The target was a ribosomal-protein-alanine acetyltransferase from Sphingosinicella, possibly a single domain of the full protein. Its binding site was a largely helical surface bordered by loops, with both hydrophobic and polar groups exposed. The starting minibinder, 76 residues long, approached this surface with its first and third helices.

Target sequence: MRHYRPVMIDDVPALAALMSRAFDPQYGEGWNGSQLLGTLAMSGTRAEIAVADGVPVGFALTRLAADDCELLLIAVDPSRSGQGIGTELLKRSIDLAKHAQVRRMFLEVRTGNNAARGLYERYGFICVGQRKDYYVGENHLRFDAMTMSLTL

Starting design: MSEEFRERKEEIARLMLLMLTFLEDDTEDDRIIKREIEELYEILLDTQDDEVLDEIDDEVRELARRQGRGRRRRRR

Structure prediction before any mutation:
Amino acid sequence: MRHYRPVMIDDVPALAALMSRAFDPQYGEGWNGSQLLGTLAMSGTRAEIAVADGVPVGFALTRLAADDCELLLIAVDPSRSGQGIGTELLKRSIDLAKHAQVRRMFLEVRTGNNAARGLYERYGFICVGQRKDYYVGENHLRFDAMTMSLTL
Amino acid sequence: MSEEFRERKEEIARLMLLMLTFLEDDTEDDRIIKREIEELYEILLDTQDDEVLDEIDDEVRELARRQGRGRRRRRR
Repeated sequence: MRHYRPVMIDDVPALAALMSRAFDPQYGEGWNGSQLLGTLAMSGTRAEIAVADGVPVGFALTRLAADDCELLLIAVDPSRSGQGIGTELLKRSIDLAKHAQVRRMFLEVRTGNNAARGLYERYGFICVGQRKDYYVGENHLRFDAMTMSLTL
Repeated sequence: MSEEFRERKEEIARLMLLMLTFLEDDTEDDRIIKREIEELYEILLDTQDDEVLDEIDDEVRELARRQGRGRRRRRR
């Protein structure tokens, strides 16, 4: 049985481990524990964790700033892919933004991440820009990001 | 003494311990952050004052943001 709750500071080591499994390091998308702690310390950051059978299996980070909500990341354990966890985390992030009464959500996604782009498009996100060389991966390779936006 | 005060104190201590866990001691900035956390922890242990606790919380959170930015320097 899955449940969702706010991230607590004691979750951070498990979330750092999940990040290392969820993101291929070649693209430079993953965060370490210091980056997670630093982001959680920023005002307006909200975080939810998905737990299945007592085990963290995914999480999402958003940041509320002024009239916007940024979806900073969604991570799902690849051993649990295809079970709707990412979809549910996205829906909950959108609901959080609606309750905060911001006008807009936005995100960056690597242009080659077709699965994530498809998910975001299905929920009404549209492309509003591109960021050249946004991700710095292994061997000094760089990858473009697409900026997507959802009007609430 | 309020239970809320004790819970706030414990939460700040947990953040400090996690920050120390993820510090690598590779740079001068890491060593400065470590020293500042250790100094704030001494004050945290002794304080009974909400205003002191607020100040520690603010400083620790700024140190956490600094620690997270240190990793980003390697991306620039």

Nothing was measured in the laboratory: all structures were computed, and each effect was judged from the predicted interface. Every step was compared with the working design, the best obtained up to that point. Substituted positions always belong to the binder.

## Step 1: Leu15Glu and Leu18Asn

Together, Leu15Glu and Leu18Asn were predicted to diminish binding severely. Both first-helix leucines had rested on target Ile9, and Leu18 also met Pro13 and Leu37. The variant could not be placed reliably, probably because polar side chains suited this hydrophobic patch poorly, although the two effects could not be separated.

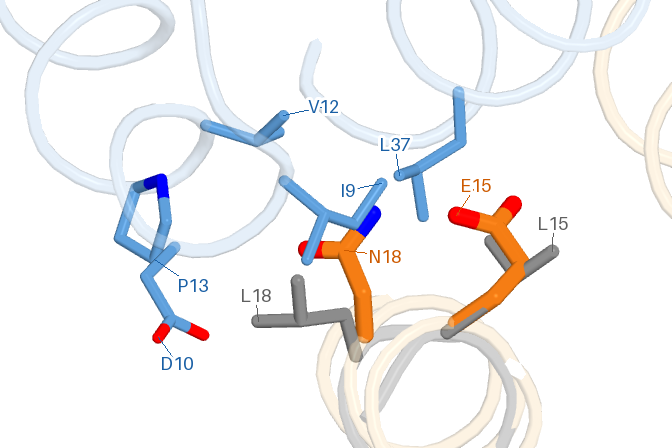
Leu15Glu and Leu18Asn overlaid on the earlier pose near target Ile9, Pro13 and Leu37, with old side chains gray, new ones orange and target residues blue. In every panel, a dashed line is a polar contact in that particular model; the discussion ignores those that don't recur across predictions.

## Step 2: Arg61Glu

Arg61Glu, in the third helix, scored below the working design. The arginine had lain against target Ala41, which glutamate only grazed. A shorter chain may have offered too little nonpolar surface, and the reversed charge may also have mattered.

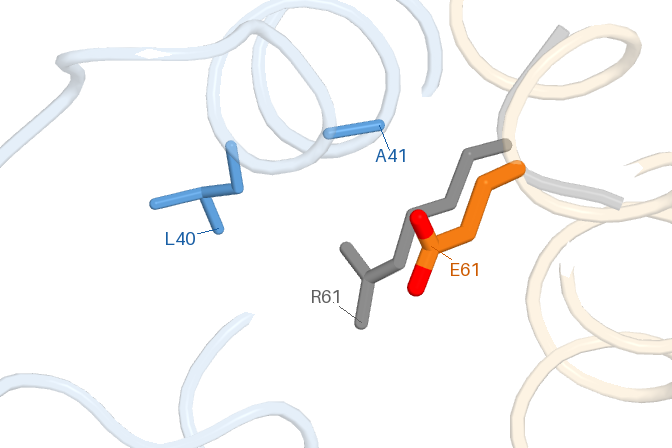
Arg61Glu beside target Leu40 and Ala41.

## Step 3: Phe22His and Gly68Ser

With Phe22His and Gly68Ser, computed binding went down sharply, and no dependable pose emerged. Phe22 had covered target Val12, Pro13, Ala16, Gly33 and Leu37, a nonpolar surface likely to prefer phenylalanine to the more polar histidine. Gly68 had brushed target Ser34 and Gln35, so crowding by serine was another possible cause.

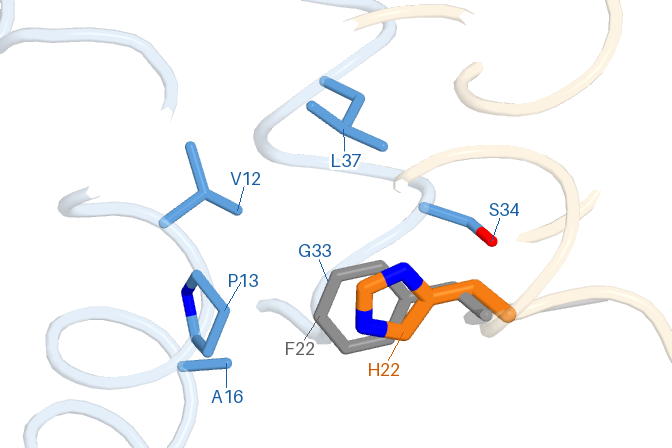
Phe22His overlaid on the earlier pose among target Val12, Pro13, Ala16, Gly33 and Leu37.

## Step 4: Arg71Asn

Arg71Asn was predicted to be tolerated, with no appreciable change, and was not retained. Arginine had made only glancing contact with target Asn32 and Ser34, and asparagine just reached Asn32. The long, charged side chain had apparently contributed little.

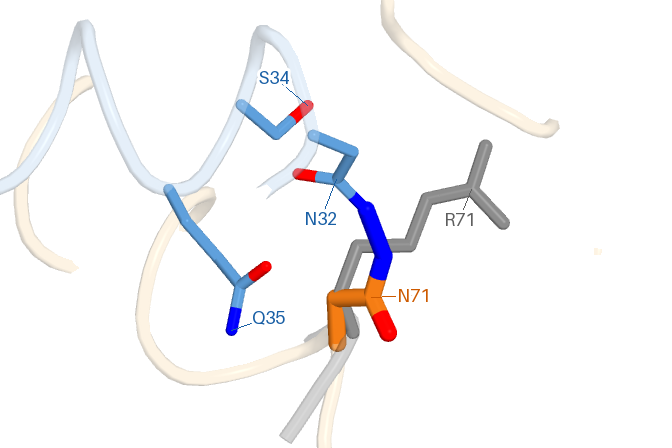
Arg71Asn near target Asn32, Ser34 and Gln35.

## Step 5: Leu18Thr and Arg61Ala

The pairing of Leu18Thr with Arg61Ala was expected to hurt. Thr18 remained against target Ile9 and Leu37 but exchanged Pro13 for Val12, while Ala61 scarcely reached target Ala41. Shortening either side chain could have loosened the fit.

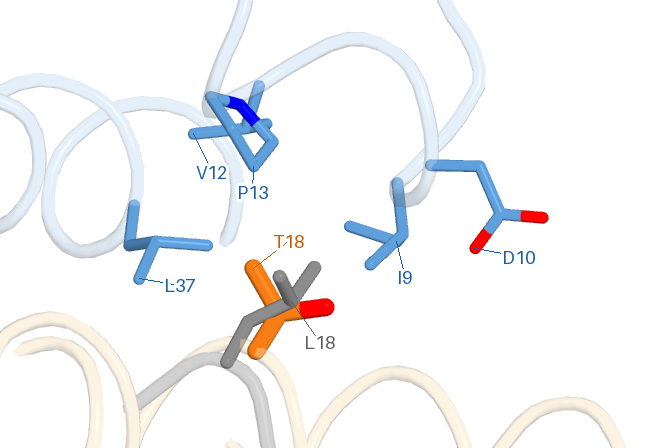
Leu18Thr among target Ile9, Val12, Pro13 and Leu37.

## Step 6: Gln67Ser

Gln67Ser scored far below the working design. Gln67, in the third helix, had both hydrogen-bonded to target Ser34 and nestled against it, whereas the variant had no trustworthy pose. Serine can also form hydrogen bonds, but it was probably too short to make this one.

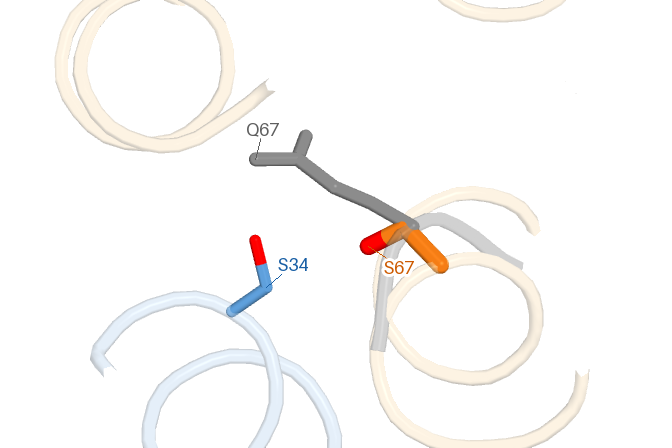
Gln67Ser beside target Ser34.

## Step 7: Arg72Lys

Computed binding stayed about level with Arg72Lys, and the working design was kept. Arginine had skimmed target Gln35, while lysine made no lasting contact. Elsewhere, binder Arg74 formed salt bridges with target Glu70 and Glu108 and a hydrogen bond to Tyr134, but these brought no net predicted benefit.

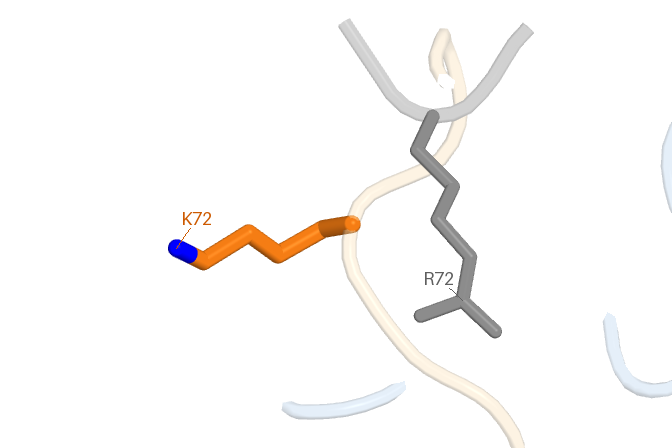
Arg72Lys, with the old binder overlaid on the new pose and no target residue near enough to draw.

## Step 8: Leu18Arg and Ala64Ser

Leu18Arg combined with Ala64Ser was predicted to be highly damaging. Leu18 had occupied the patch formed by target Ile9, Pro13 and Leu37, and Ala64 had lightly touched target Ser34, Leu37, Gly38 and Ala41. The variant's placement was too uncertain to interpret. Burying a charge at position 18 was a plausible cost, though the serine may have contributed.

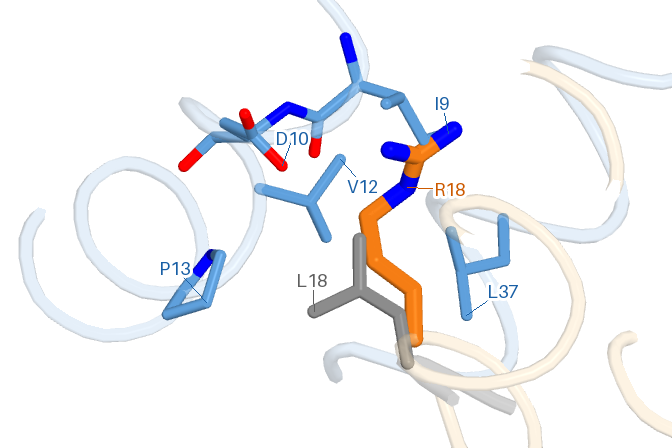
Leu18Arg overlaid on the earlier pose near target Ile9, Pro13 and Leu37.

## Step 9: Leu15Trp

Leu15Trp was predicted to boost binding and entered the working design. Leucine had met only target Ile9, whereas tryptophan extended from Ile9 to Leu37, Leu40 and Ala41. Its broad indole ring probably buried hydrophobic surface that leucine had left uncovered.

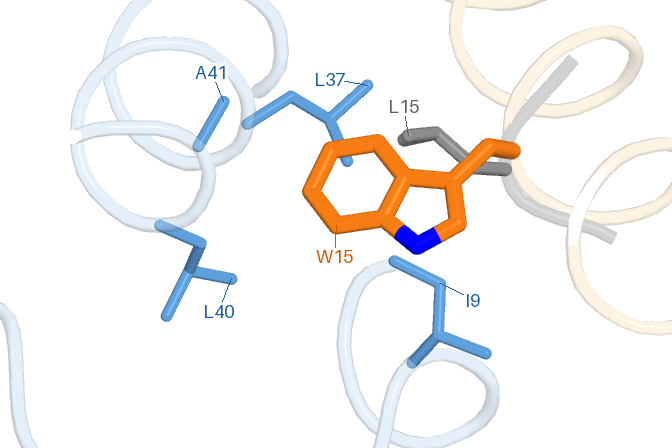
Leu15Trp against target Ile9, Leu37, Leu40 and Ala41.

## Step 10: Trp15Met

Trp15Met sent computed binding steeply down, so tryptophan stayed. Methionine preserved the contacts with target Ile9 and Leu37 but lost Leu40 and Ala41. Taken with the leucine result, this suggested that the position needed breadth as well as hydrophobicity.

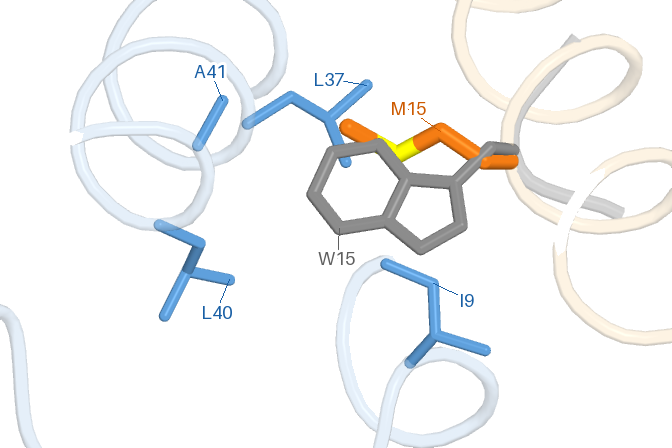
Trp15Met near target Ile9, Leu37, Leu40 and Ala41.

## Step 11: Arg61Lys and Arg71Ala

Arg61Lys and Arg71Ala jointly scored above the working design, and both were carried forward. Lysine, still long and positively charged, maintained the contact with target Ala41. Arg71 had by then lacked a stable partner, and alanine sat lightly against target Asn32, Ser34 and Gln35. Binder Phe22 also gained contact with target Ser34, while binder Arg14 left target Ile9. These small shifts did not clearly explain the improvement, and neither substitution could be credited alone.

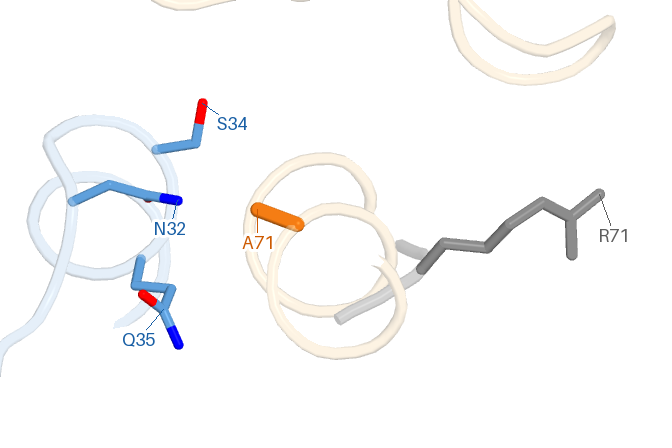
Arg71Ala near target Asn32, Ser34 and Gln35, with the old binder overlaid on the new pose.

## Step 12: Ala64Ser and Arg65Ala

Ala64Ser with Arg65Ala was expected to hurt considerably. Arg65 had hydrogen-bonded to the backbone of target Ala41 and lain along Ala41 and Met42; alanine merely brushed Gly38 and Ala41. Ser64 kept its predecessor's faint contacts with target Leu37, Gly38 and Ala41. Loss of the arginine was thus the likelier cause, although serine was never tested by itself.

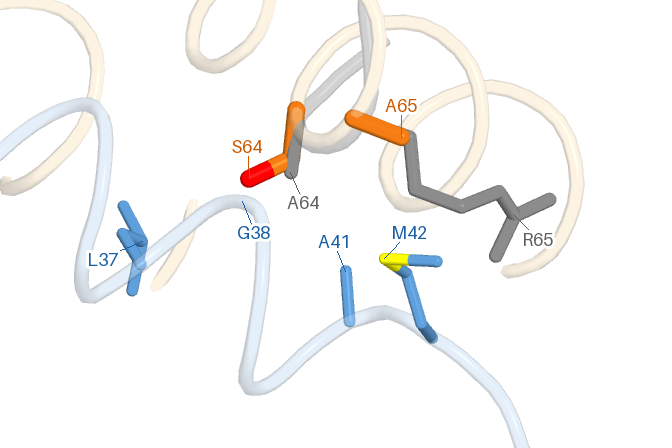
Ala64Ser and Arg65Ala beside target Leu37, Gly38, Ala41 and Met42.

## Step 13: Leu18Ile and Phe22Ala

Computed binding went down with Leu18Ile and Phe22Ala. Isoleucine retained target Ile9, Pro13 and Leu37 and added Val12. Ala22 kept a backbone hydrogen bond to target Ser34 but gave up the ring's packing against Val12, Ala16, Gly33, Ser34 and Leu37. That vacated surface probably accounted for the decline, though a cost from isoleucine could not be excluded.

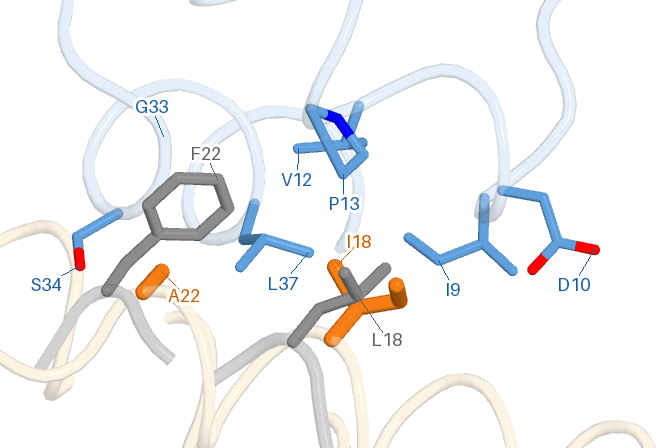
Leu18Ile and Phe22Ala among target Ile9, Val12, Pro13, Gly33, Ser34 and Leu37.

## Step 14: Arg72Phe

Arg72Phe was predicted to be advantageous and joined the working design. Arginine had come to rest on target Gln35, and phenylalanine engaged both Gln35 and the loop residue Trp31. Neither arginine nor lysine had packed against this tryptophan, so the new aromatic contact plausibly outweighed binder Phe22's loss of contact with target Leu37.

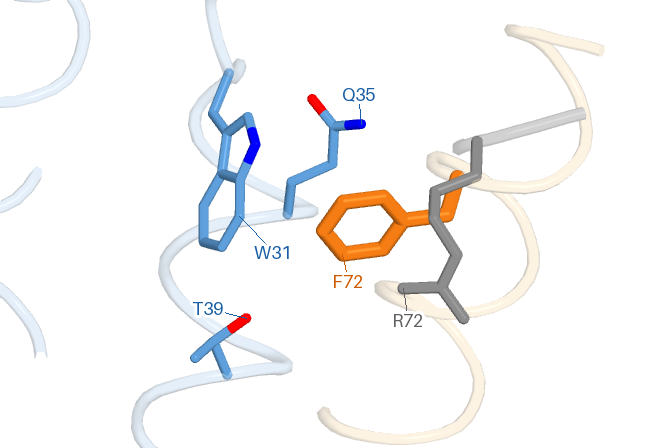
Arg72Phe beside target Trp31, Gln35 and Thr39.

## Step 15: Ala64Val

Ala64Val scored well below the working design, by a wide margin. Alanine had only skirted target Leu37, Gly38 and Ala41, while valine pressed against Leu37 and Ala41. At the same time, binder Phe22 lost target Pro13 and binder Lys61 lost target Ala41. The branched side chain seemed too bulky for the gap, making closer local contact at its neighbors' expense.

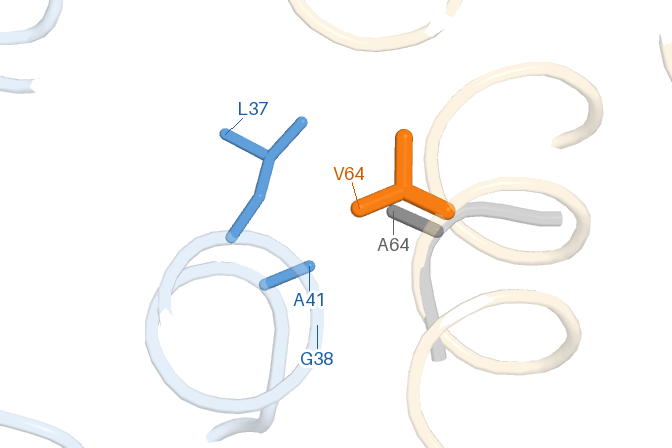
Ala64Val against target Leu37, Gly38 and Ala41.

## Step 16: Glu11Ile and Gln67Arg

Glu11Ile and Gln67Arg together were predicted to diminish binding greatly. Ile11 lacked even glutamate's slight contact with target Ile9, and Arg67 touched target Ser34 without hydrogen-bonding to it. The binder shifted: its Ala71 met target Trp31, and its Phe22 regained target Leu37 but lost Pro13, Ala16 and the backbone hydrogen bond to Ser34. Given the earlier result with serine, replacing Gln67 was the more probable cause.

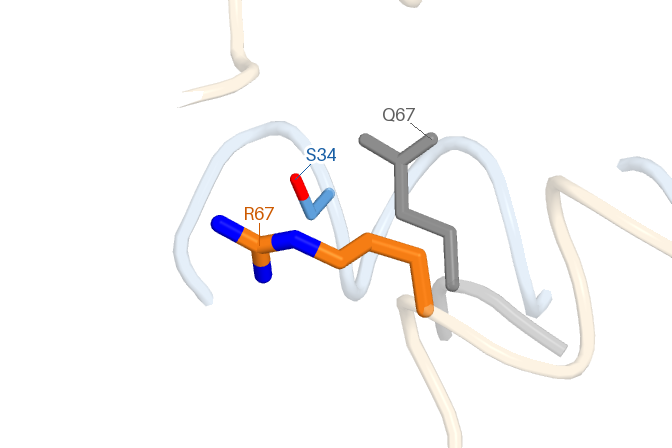
Gln67Arg beside target Ser34.

## Step 17: Glu11Lys and Leu18Asn

The combination of Glu11Lys and Leu18Asn was predicted to be damaging. Lys11 made no persistent contact where glutamate had grazed target Ile9. Asn18 still met target Ile9 and Leu37 but lost Pro13. A polar amide on this hydrophobic patch was a reasonable explanation, although the charge reversal at position 11 may have played a part.

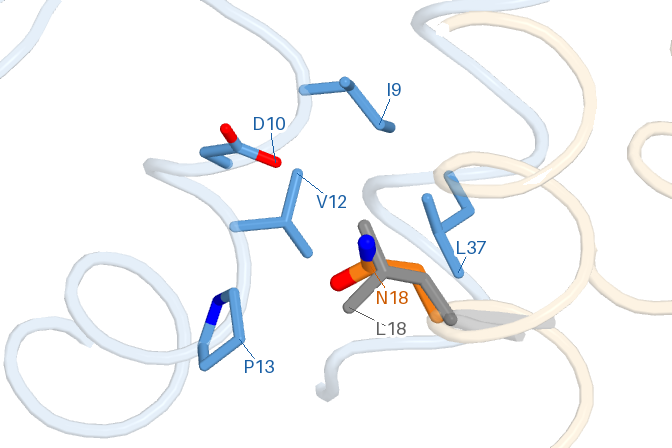
Leu18Asn near target Ile9, Pro13 and Leu37.

## The final design and the target's preferences

The best design was that of step 14, which carried Leu15Trp, Arg61Lys, Arg71Ala and Arg72Phe. It scored far above the starting design, and its interface was predicted with confidence.

Final design: MSEEFRERKEEIARWMLLMLTFLEDDTEDDRIIKREIEELYEILLDTQDDEVLDEIDDEVKELARRQGRGAFRRRR

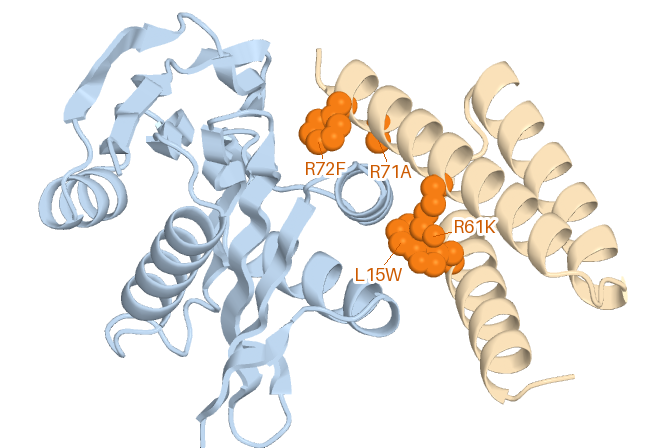
The final complex, with the target pale blue, the binder pale orange and side chains that differ from the start shown as orange spheres.

On the binder's first helix, the predictions favored a hydrophobic face. Position 15 called for a broad aromatic side chain, with tryptophan spanning target Ile9, Leu37, Leu40 and Ala41. Leu18 suited target Ile9, Pro13 and Leu37, and Phe22 suited target Val12, Pro13, Ala16 and Gly33, although these positions were varied only alongside others. Binder Arg14 added a salt bridge to target Asp10, but was never substituted.

On the third helix, they favored side chains matched to the space available: a long, basic residue at 61 against target Ala41, a small alanine at 64, and an aromatic ring at 72 against target Trp31 and Gln35. Position 71 was permissive and ended as alanine. Hydrogen bonds came from Gln67 to target Ser34, from Arg65 to the backbone of target Ala41, and from the untested Arg75 to the backbone of target Gly28 and Gly30. The predictions argued against polar or smaller residues on the hydrophobic face, an acidic residue at 61, added bulk at 64, and any substitution that gave up the hydrogen bonds of Arg65 or Gln67.